The target was the restriction system protein Mrr-like N-terminal domain-containing protein from Candidatus Muproteobacteria.

Target sequence, possibly a single domain: MNERRFVKQYAKSLSGGPKKFVAILAYLAKGDTSKEVSLNEIEQLWNRTSSKALLGMKFNRFFPTTAKEHGWVNSRKRGLYSLDRSWKDIFSND

Starting minibinder: GEEDEDDLSEEEKLDRLVASMREFVIEESGGNPDFKATKKEIIKAALMFDMLLRRFRDVLERLRKIGFAKVSSKSEQRRLAREYKREVRKRRQ

Structure prediction before any mutation:
Amino acid sequence: MNERRFVKQYAKSLSGGPKKFVAILAYLAKGDTSKEVSLNEIEQLWNRTSSKALLGMKFNRFFPTTAKEHGWVNSRKRGLYSLDRSWKDIFSND
Amino acid sequence: GEEDEDDLSEEEKLDRLVASMREFVIEESGGNPDFKATKKEIIKAALMFDMLLRRFRDVLERLRKIGFAKVSSKSEQRRLAREYKREVRKRRQ
Repeated sequence: MNERRFVKQYAKSLSGGPKKFVAILAYLAKGDTSKEVSLNEIEQLWNRTSSKALLGMKFNRFFPTTAKEHGWVNSRKRGLYSLDRSWKDIFSND
Repeated sequence: GEEDEDDLSEEEKLDRLVASMREFVIEESGGNPDFKATKKEIIKAALMFDMLLRRFRDVLERLRKIGFAKVSSKSEQRRLAREYKREVRKRRQ
């Protein structure tokens, strides 16, 4: 699945930036919780898909921090992120 | 690296969150550095940041103290926090 189709199908409808960040990480990691992905790669994909028809918002450097606070992602090294096993909670209701 | 970010106190995290939200709101409004956010603009920014409910009151007080938020009383802050909670529930279907 190409990145534009993925973003339109799974990330566009997410309510906030941190959830969208998690979705992009999931795409790049192919859902593998052991895979680390660079922040630069995530941000570059975000920037390519930030148009109103897709993500609809600019990347903000605090989104990864908030995603970590929710427990959806982990970062063991500066600038590297991995999915937490709970990451699919971004798609859950309260 | 990441250990340095993990060593941030809750106070330092709060300060960075407040700064990030202020910058976001200013950019959305056309870059006016004197911009002061309405209650609706604050709720919108909090939603766009997936702000944890437990952080909303602290963020709002910080925004008030720096003169960025037009919220003057603790009762207004409590009412706005209840509104944020309702808006979060709406977005989760």

All structures and binding effects described here came from computational prediction rather than measurement.

## Mutant 1: S20I/D50T

Binder S20 rested against target F62, while binder D50 lay against target G16, P18 and K19, hydrogen-bonding to the K19 backbone and, through its own backbone, to target H70. There was reason to expect much weaker binding with S20I/D50T than with the starting baseline. No reliable complex emerged. Aspartate suits the start of a helix, where target G17 to K19 sat, so its loss may have mattered, though S20I could also have contributed.

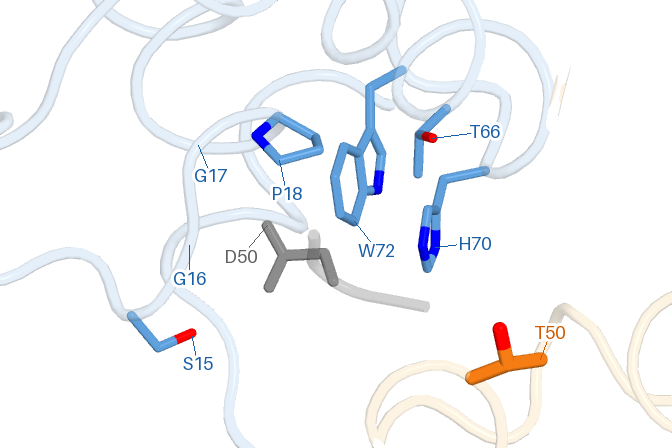
D50T overlaid on the baseline pose near target G16, P18 and H70, with the old side chain gray, the new one orange and target residues blue. Dashes in these pictures mark polar contacts in a single prediction; the text counts only contacts that most of the models share.

## Mutant 2: E2D/F49R

Binder E2 only grazed target R78, whereas F49, in the binder's second helix, nestled against target N60 and F63. Owing to E2D/F49R, the predicted complex weakened greatly, and the binder had no dependable placement. Forcing a charge into an aromatic contact seemed a likelier cause than shortening a peripheral acid.

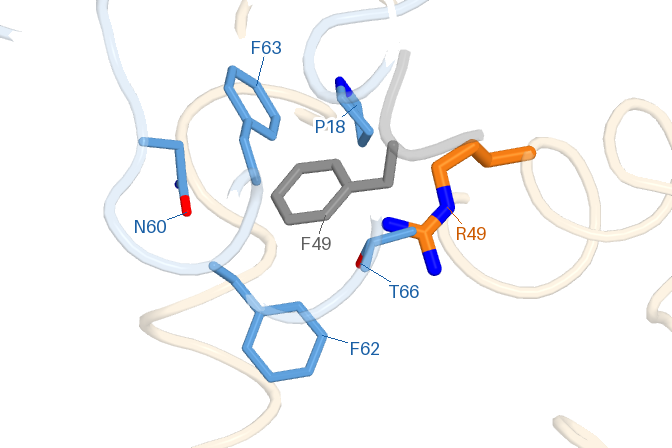
F49R overlaid on the baseline pose near target N60, F62 and F63.

## Mutant 3: D4Y/R92Q

D4, in the binder's N-terminal loop, had no steady partner, while R92 in its fourth helix touched target N93 and formed a salt bridge with D94. The predicted verdict on D4Y/R92Q: binding improved, making this the baseline.

Y4 now lay against target R78, Q92 just brushed target N93, and binder S20 gained a hydrogen bond to target N60. A tyrosine ring pairs well with arginine, which may have outweighed the lost salt bridge, but neither substitution was tested alone.

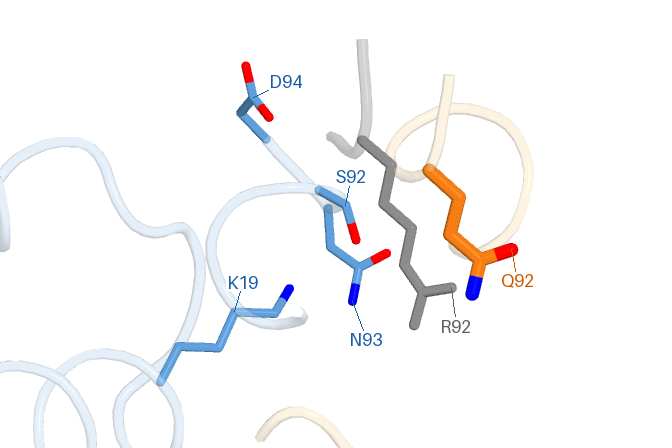
R92Q beside target S92, N93 and D94.

## Mutant 4: E5W/D50Q

Binder E5 skimmed target T65, and binder D50 still sat by target G16, P18, K19 and H70. E5W/D50Q was expected to make binding far weaker. The binder could not be placed with confidence. Longer, neutral glutamine may have fitted the aspartate's site poorly, or the tryptophan may have been too bulky.

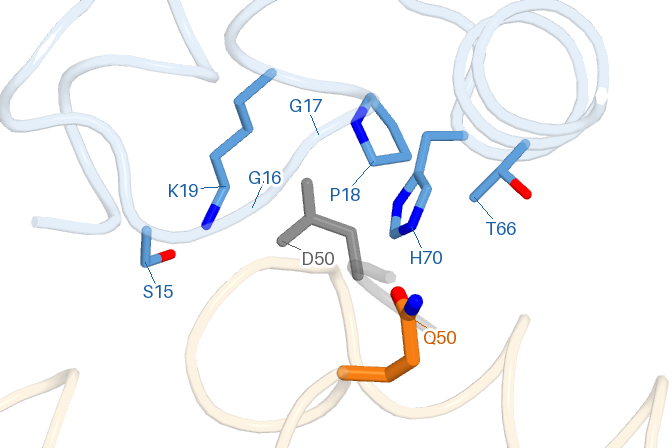
D50Q overlaid on the baseline pose near target P18, K19 and H70.

## Mutant 5: E3V/R16Y/K85L

Binder E3 and K85 had no lasting target contacts, while R16, in the first helix, leaned on target F62. With E3V/R16Y/K85L, the modelled complex weakened sharply. No trustworthy arrangement remained, and the old contacts did not reveal which substitution was responsible.

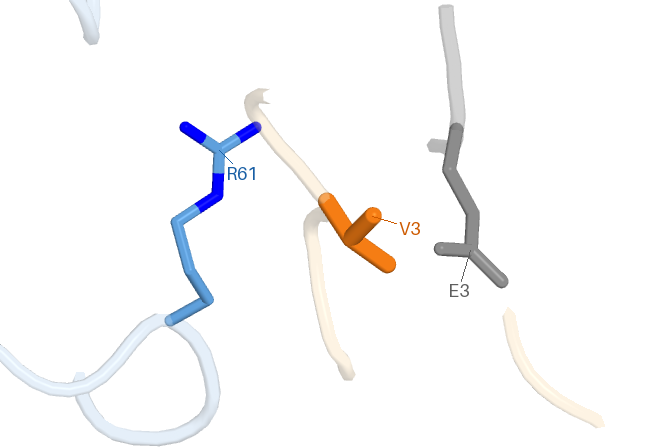
E3V overlaid on the baseline pose near target R61.

## Mutant 6: G1E/D50L

G1, at the binder's tip, had no regular partner, while binder D50 hydrogen-bonded to target K19 and H70. The computed verdict on G1E/D50L: binding worsened greatly, with no well-defined complex. Leucine roughly matches aspartate's shape but lacks its charge and hydrogen-bonding oxygens, so lost polarity was a plausible cause, although G1E was not ruled out.

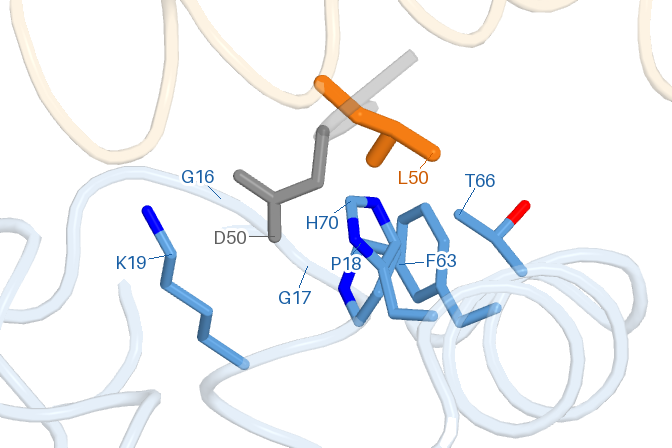
D50L overlaid on the baseline pose near target P18, K19 and H70.

## Mutant 7: L17I/L52H

Binder L17, in the first helix, pressed against target F62, and binder loop residue L52 against target E69 and H70. There were grounds to expect much weaker binding from L17I/L52H.

H52 kept both neighbours, but I17 scarcely reached target F62. Binder S20 also lost its hydrogen bond to target N60, and binder E27 its salt bridge to target K58. These losses all lay along the first helix, suggesting that it had shifted, perhaps because isoleucine branches closer to the backbone.

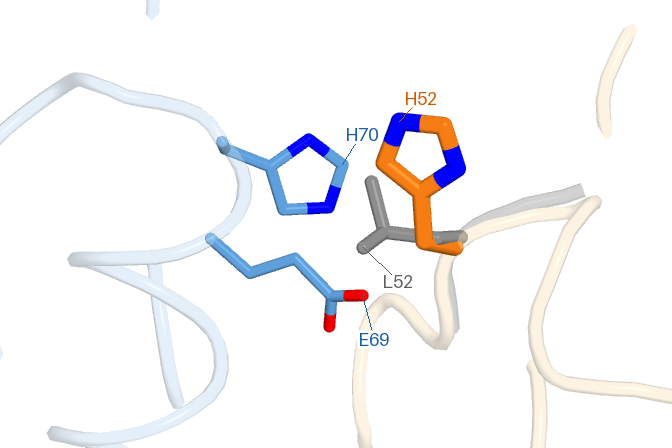
L52H beside target E69 and H70.

## Mutant 8: R54H/R91Y

R54, in the binder's third helix, brushed target E69, and R91, in its fourth, grazed target S92, N93 and D94. Owing to R54H/R91Y, predicted binding fell steeply, leaving no credible docking arrangement. Removing two positive charges near target acids may have cost more than such light contacts implied.

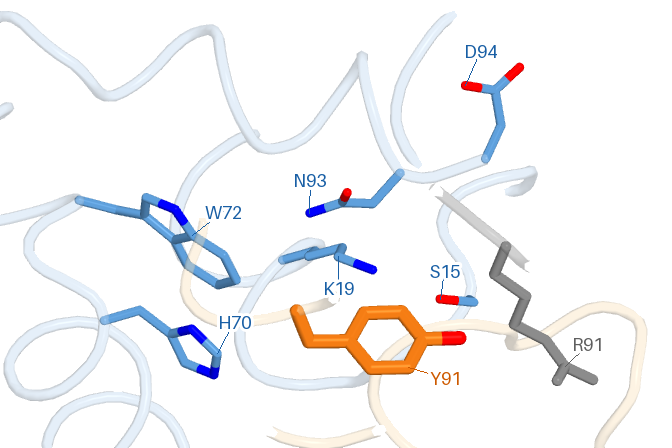
R91Y overlaid on the baseline pose near target S15, N93 and D94.

## Mutant 9: D6L/L17Y/R91S

Binder D6 formed a salt bridge with target K68, binder L17 met target F62, and binder R91 skimmed the target's C-terminus. The predicted verdict on D6L/L17Y/R91S: much worse binding. The binder's position became uncertain. A broken charge pair or crowding at target F62 could have explained this, but the effects were inseparable.

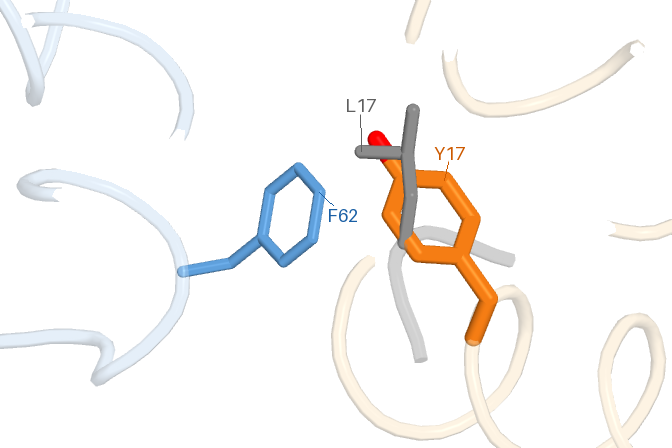
L17Y overlaid on the baseline pose near target F62.

## Mutant 10: D7E/L52I

Binder D7 had no persistent contact, while binder L52 rested on target E69 and H70. There was reason to expect that D7E/L52I made binding far weaker. No reliable bound structure resulted, though both substitutions were conservative. Together with mutant 7, this hinted that leucine's shape mattered at position 52, without isolating it.

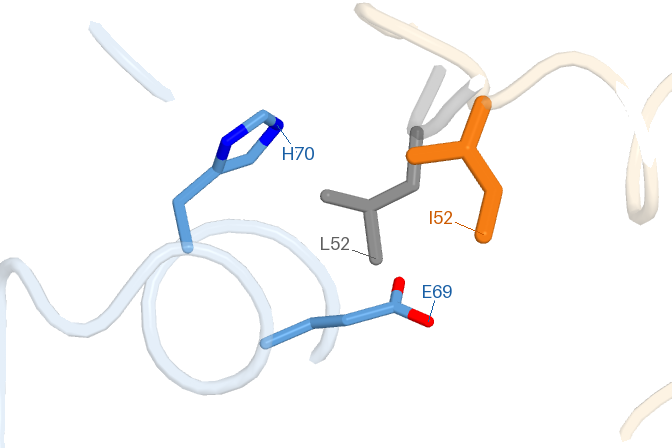
L52I beside target E69 and H70.

## Mutant 11: E5V/M48E/M51L

Binder E5 lightly touched target T65, and binder M51 had no steady partner. Binder M48, in the second helix, lay against target M57 and shared a backbone hydrogen bond with target G17. With E5V/M48E/M51L, the predicted complex strengthened, and all three joined the baseline.

V5 settled against target R61, F62 and T65, binder Y4 additionally reached target L39 and G79, and binder D6 hydrogen-bonded to target T65. E48 kept the backbone bond but lost target M57, while L51 made no lasting contact. Binder D50 lost target G16 and K19, so its K19 hydrogen bond was apparently dispensable. Better seating of the N-terminal loop around a compact, nonpolar valine was a plausible but unproven explanation.

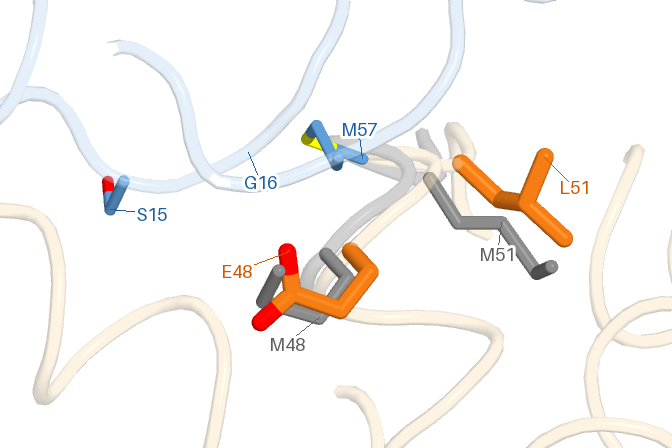
M48E/M51L with target S15, G16 and M57.

## Mutant 12: S20N/R55A

Binder S20 now only brushed target N60, while R55, in the binder's third helix, formed a salt bridge with target E69. The computed verdict on S20N/R55A: binding worsened severely, and no clear binding mode survived. Alanine could not replace the charge pair, and asparagine may also have crowded position 20.

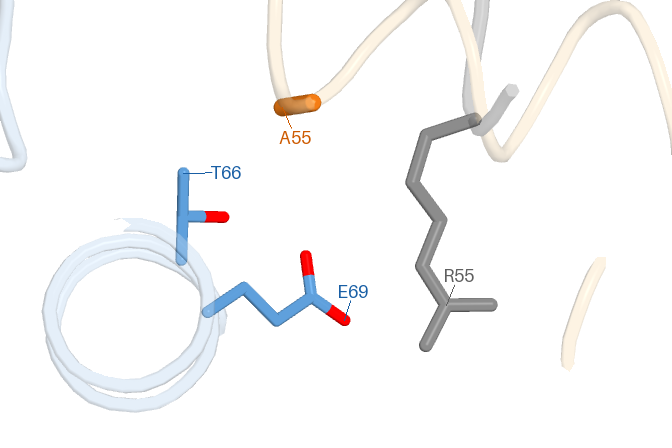
R55A overlaid on the baseline pose near target T66 and E69.

## Mutant 13: Y4I/S20R

Binder Y4 spanned target L39, R78 and G79, and binder S20 grazed target N60. Much weaker binding was expected from Y4I/S20R.

I4 retained only target R78. R20 lay against target N60 but brought its positive charge close to target R61. Both the lost reach of the ring and the new repulsion probably hurt.

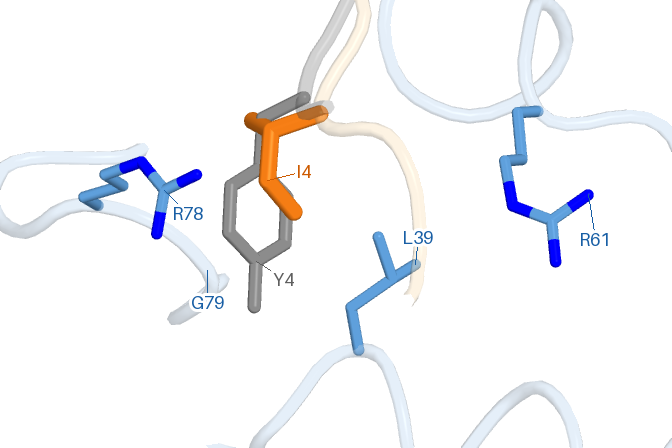
Y4I beside target L39, R78 and G79.

## Mutant 14: D7S/R55L

Binder D7 had by now formed a salt bridge with target R78, and binder R55 held another with target E69. Owing to D7S/R55L, the modelled complex weakened greatly and had no dependable geometry. Neither replacement carried a charge, so losing one or both bridges was the likely reason.

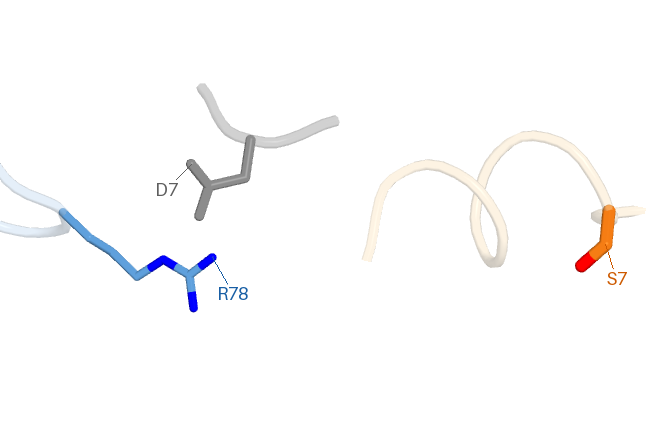
D7S overlaid on the baseline pose near target R78.

## Mutant 15: R16Y/Q77E

Binder R16 made only glancing contact with target F62 in this baseline, and Q77, in the binder's fourth helix, had no steady partner. The predicted verdict on R16Y/Q77E: binding improved, and both were carried forward.

Y16 lay against target R61 and F62, binder R55 also reached F62, and E77 formed no lasting contact. The tyrosine plausibly helped enclose the target's phenyl ring, though an indirect effect of Q77E remained possible. R16Y had also appeared in mutant 5, so that setback probably reflected its companions or the earlier baseline.

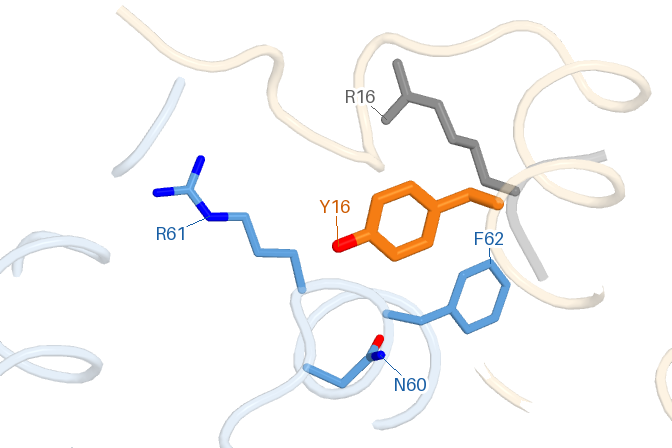
R16Y beside target N60, R61 and F62.

## Mutant 16: E23Y/R54G

Binder E23, in the first helix, formed a salt bridge with target K58, as binder R54 now did with target E69. There was reason to expect that E23Y/R54G left binding about the same, and the baseline was kept.

Y23 hydrogen-bonded to target K58, G54 lost contact, and binder R55 settled against target E69. These replacement contacts may have offset the two lost bridges.

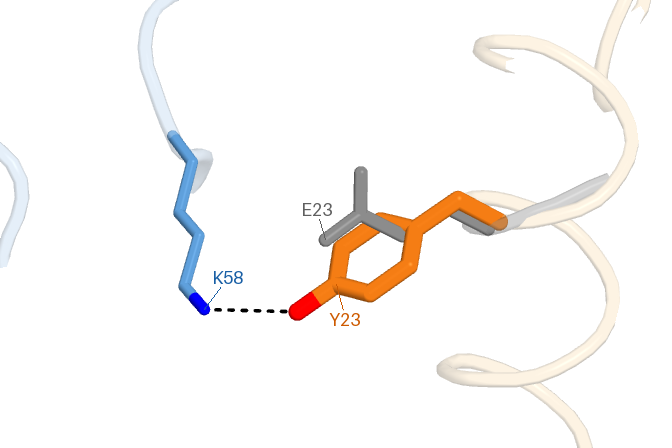
E23Y beside target K58.

## Mutant 17: F24L/D50Y

Binder F24 just reached target M57, while binder D50 rested on target P18 and kept its backbone hydrogen bond to target H70. With F24L/D50Y, the predicted complex weakened drastically, and no convincing placement was found. Tyrosine may have been too large for the aspartate's site, although F24L could have shared the blame.

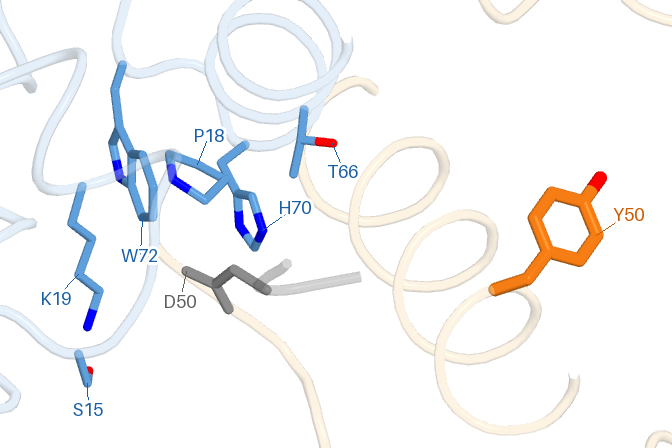
D50Y overlaid on the baseline pose near target P18, H70 and W72.

## What the predictions favored

The best design was mutant 15, carrying D4Y/E5V/R16Y/M48E/M51L/Q77E/R92Q. Its interface was confidently modelled, and its predicted binding was far better than the starting design's.

Final sequence: GEEYVDDLSEEEKLDYLVASMREFVIEESGGNPDFKATKKEIIKAALEFDLLLRRFRDVLERLRKIGFAKVSSKSEERRLAREYKREVRKRQQ

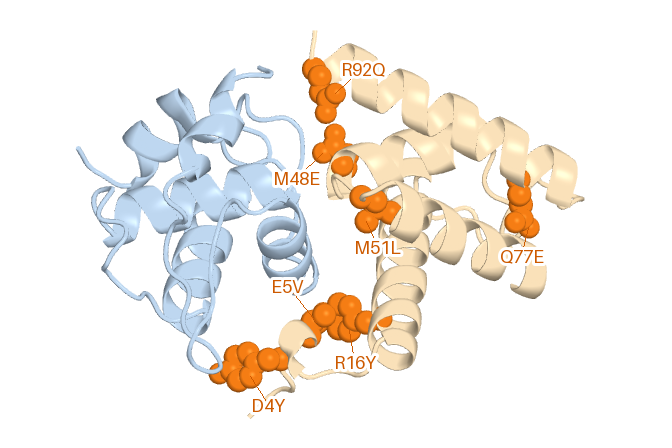
The final complex, with the target pale blue, the binder pale orange and side chains that differ from the start as orange spheres.

The predictions favored surrounding target F62 with nonpolar and aromatic surface, supplied by binder V5, Y16 and L17 and flanked by the long side chains of K13 and R55. Nearby, they favored an aromatic residue at binder position 49, against target N60 and F63, and a small polar one at 20, hydrogen-bonded to N60. The binder's N-terminal loop did best with tyrosine at 4, covering target L39, R78 and G79.

Complementary charges bordered these contacts: binder D6 with target K68, binder D7 with target R78, binder E23 and E27 with target K58, and binder R54 and R55 with target E69. Positions 23 and 54 tolerated a joint change, whereas mutants that neutralized 6, 7 or 55 had much weaker predicted binding.

The predictions also favored keeping binder D50 by target P18 and binder L52 against target E69 and H70, since every mutant altering either fared badly. They argued against arginine at binder positions 20 and 49, and against isoleucine or tyrosine at 17. Because every mutant combined substitutions, these preferences remained inferences, best supported where the pattern repeated, as it did for aspartate at 50.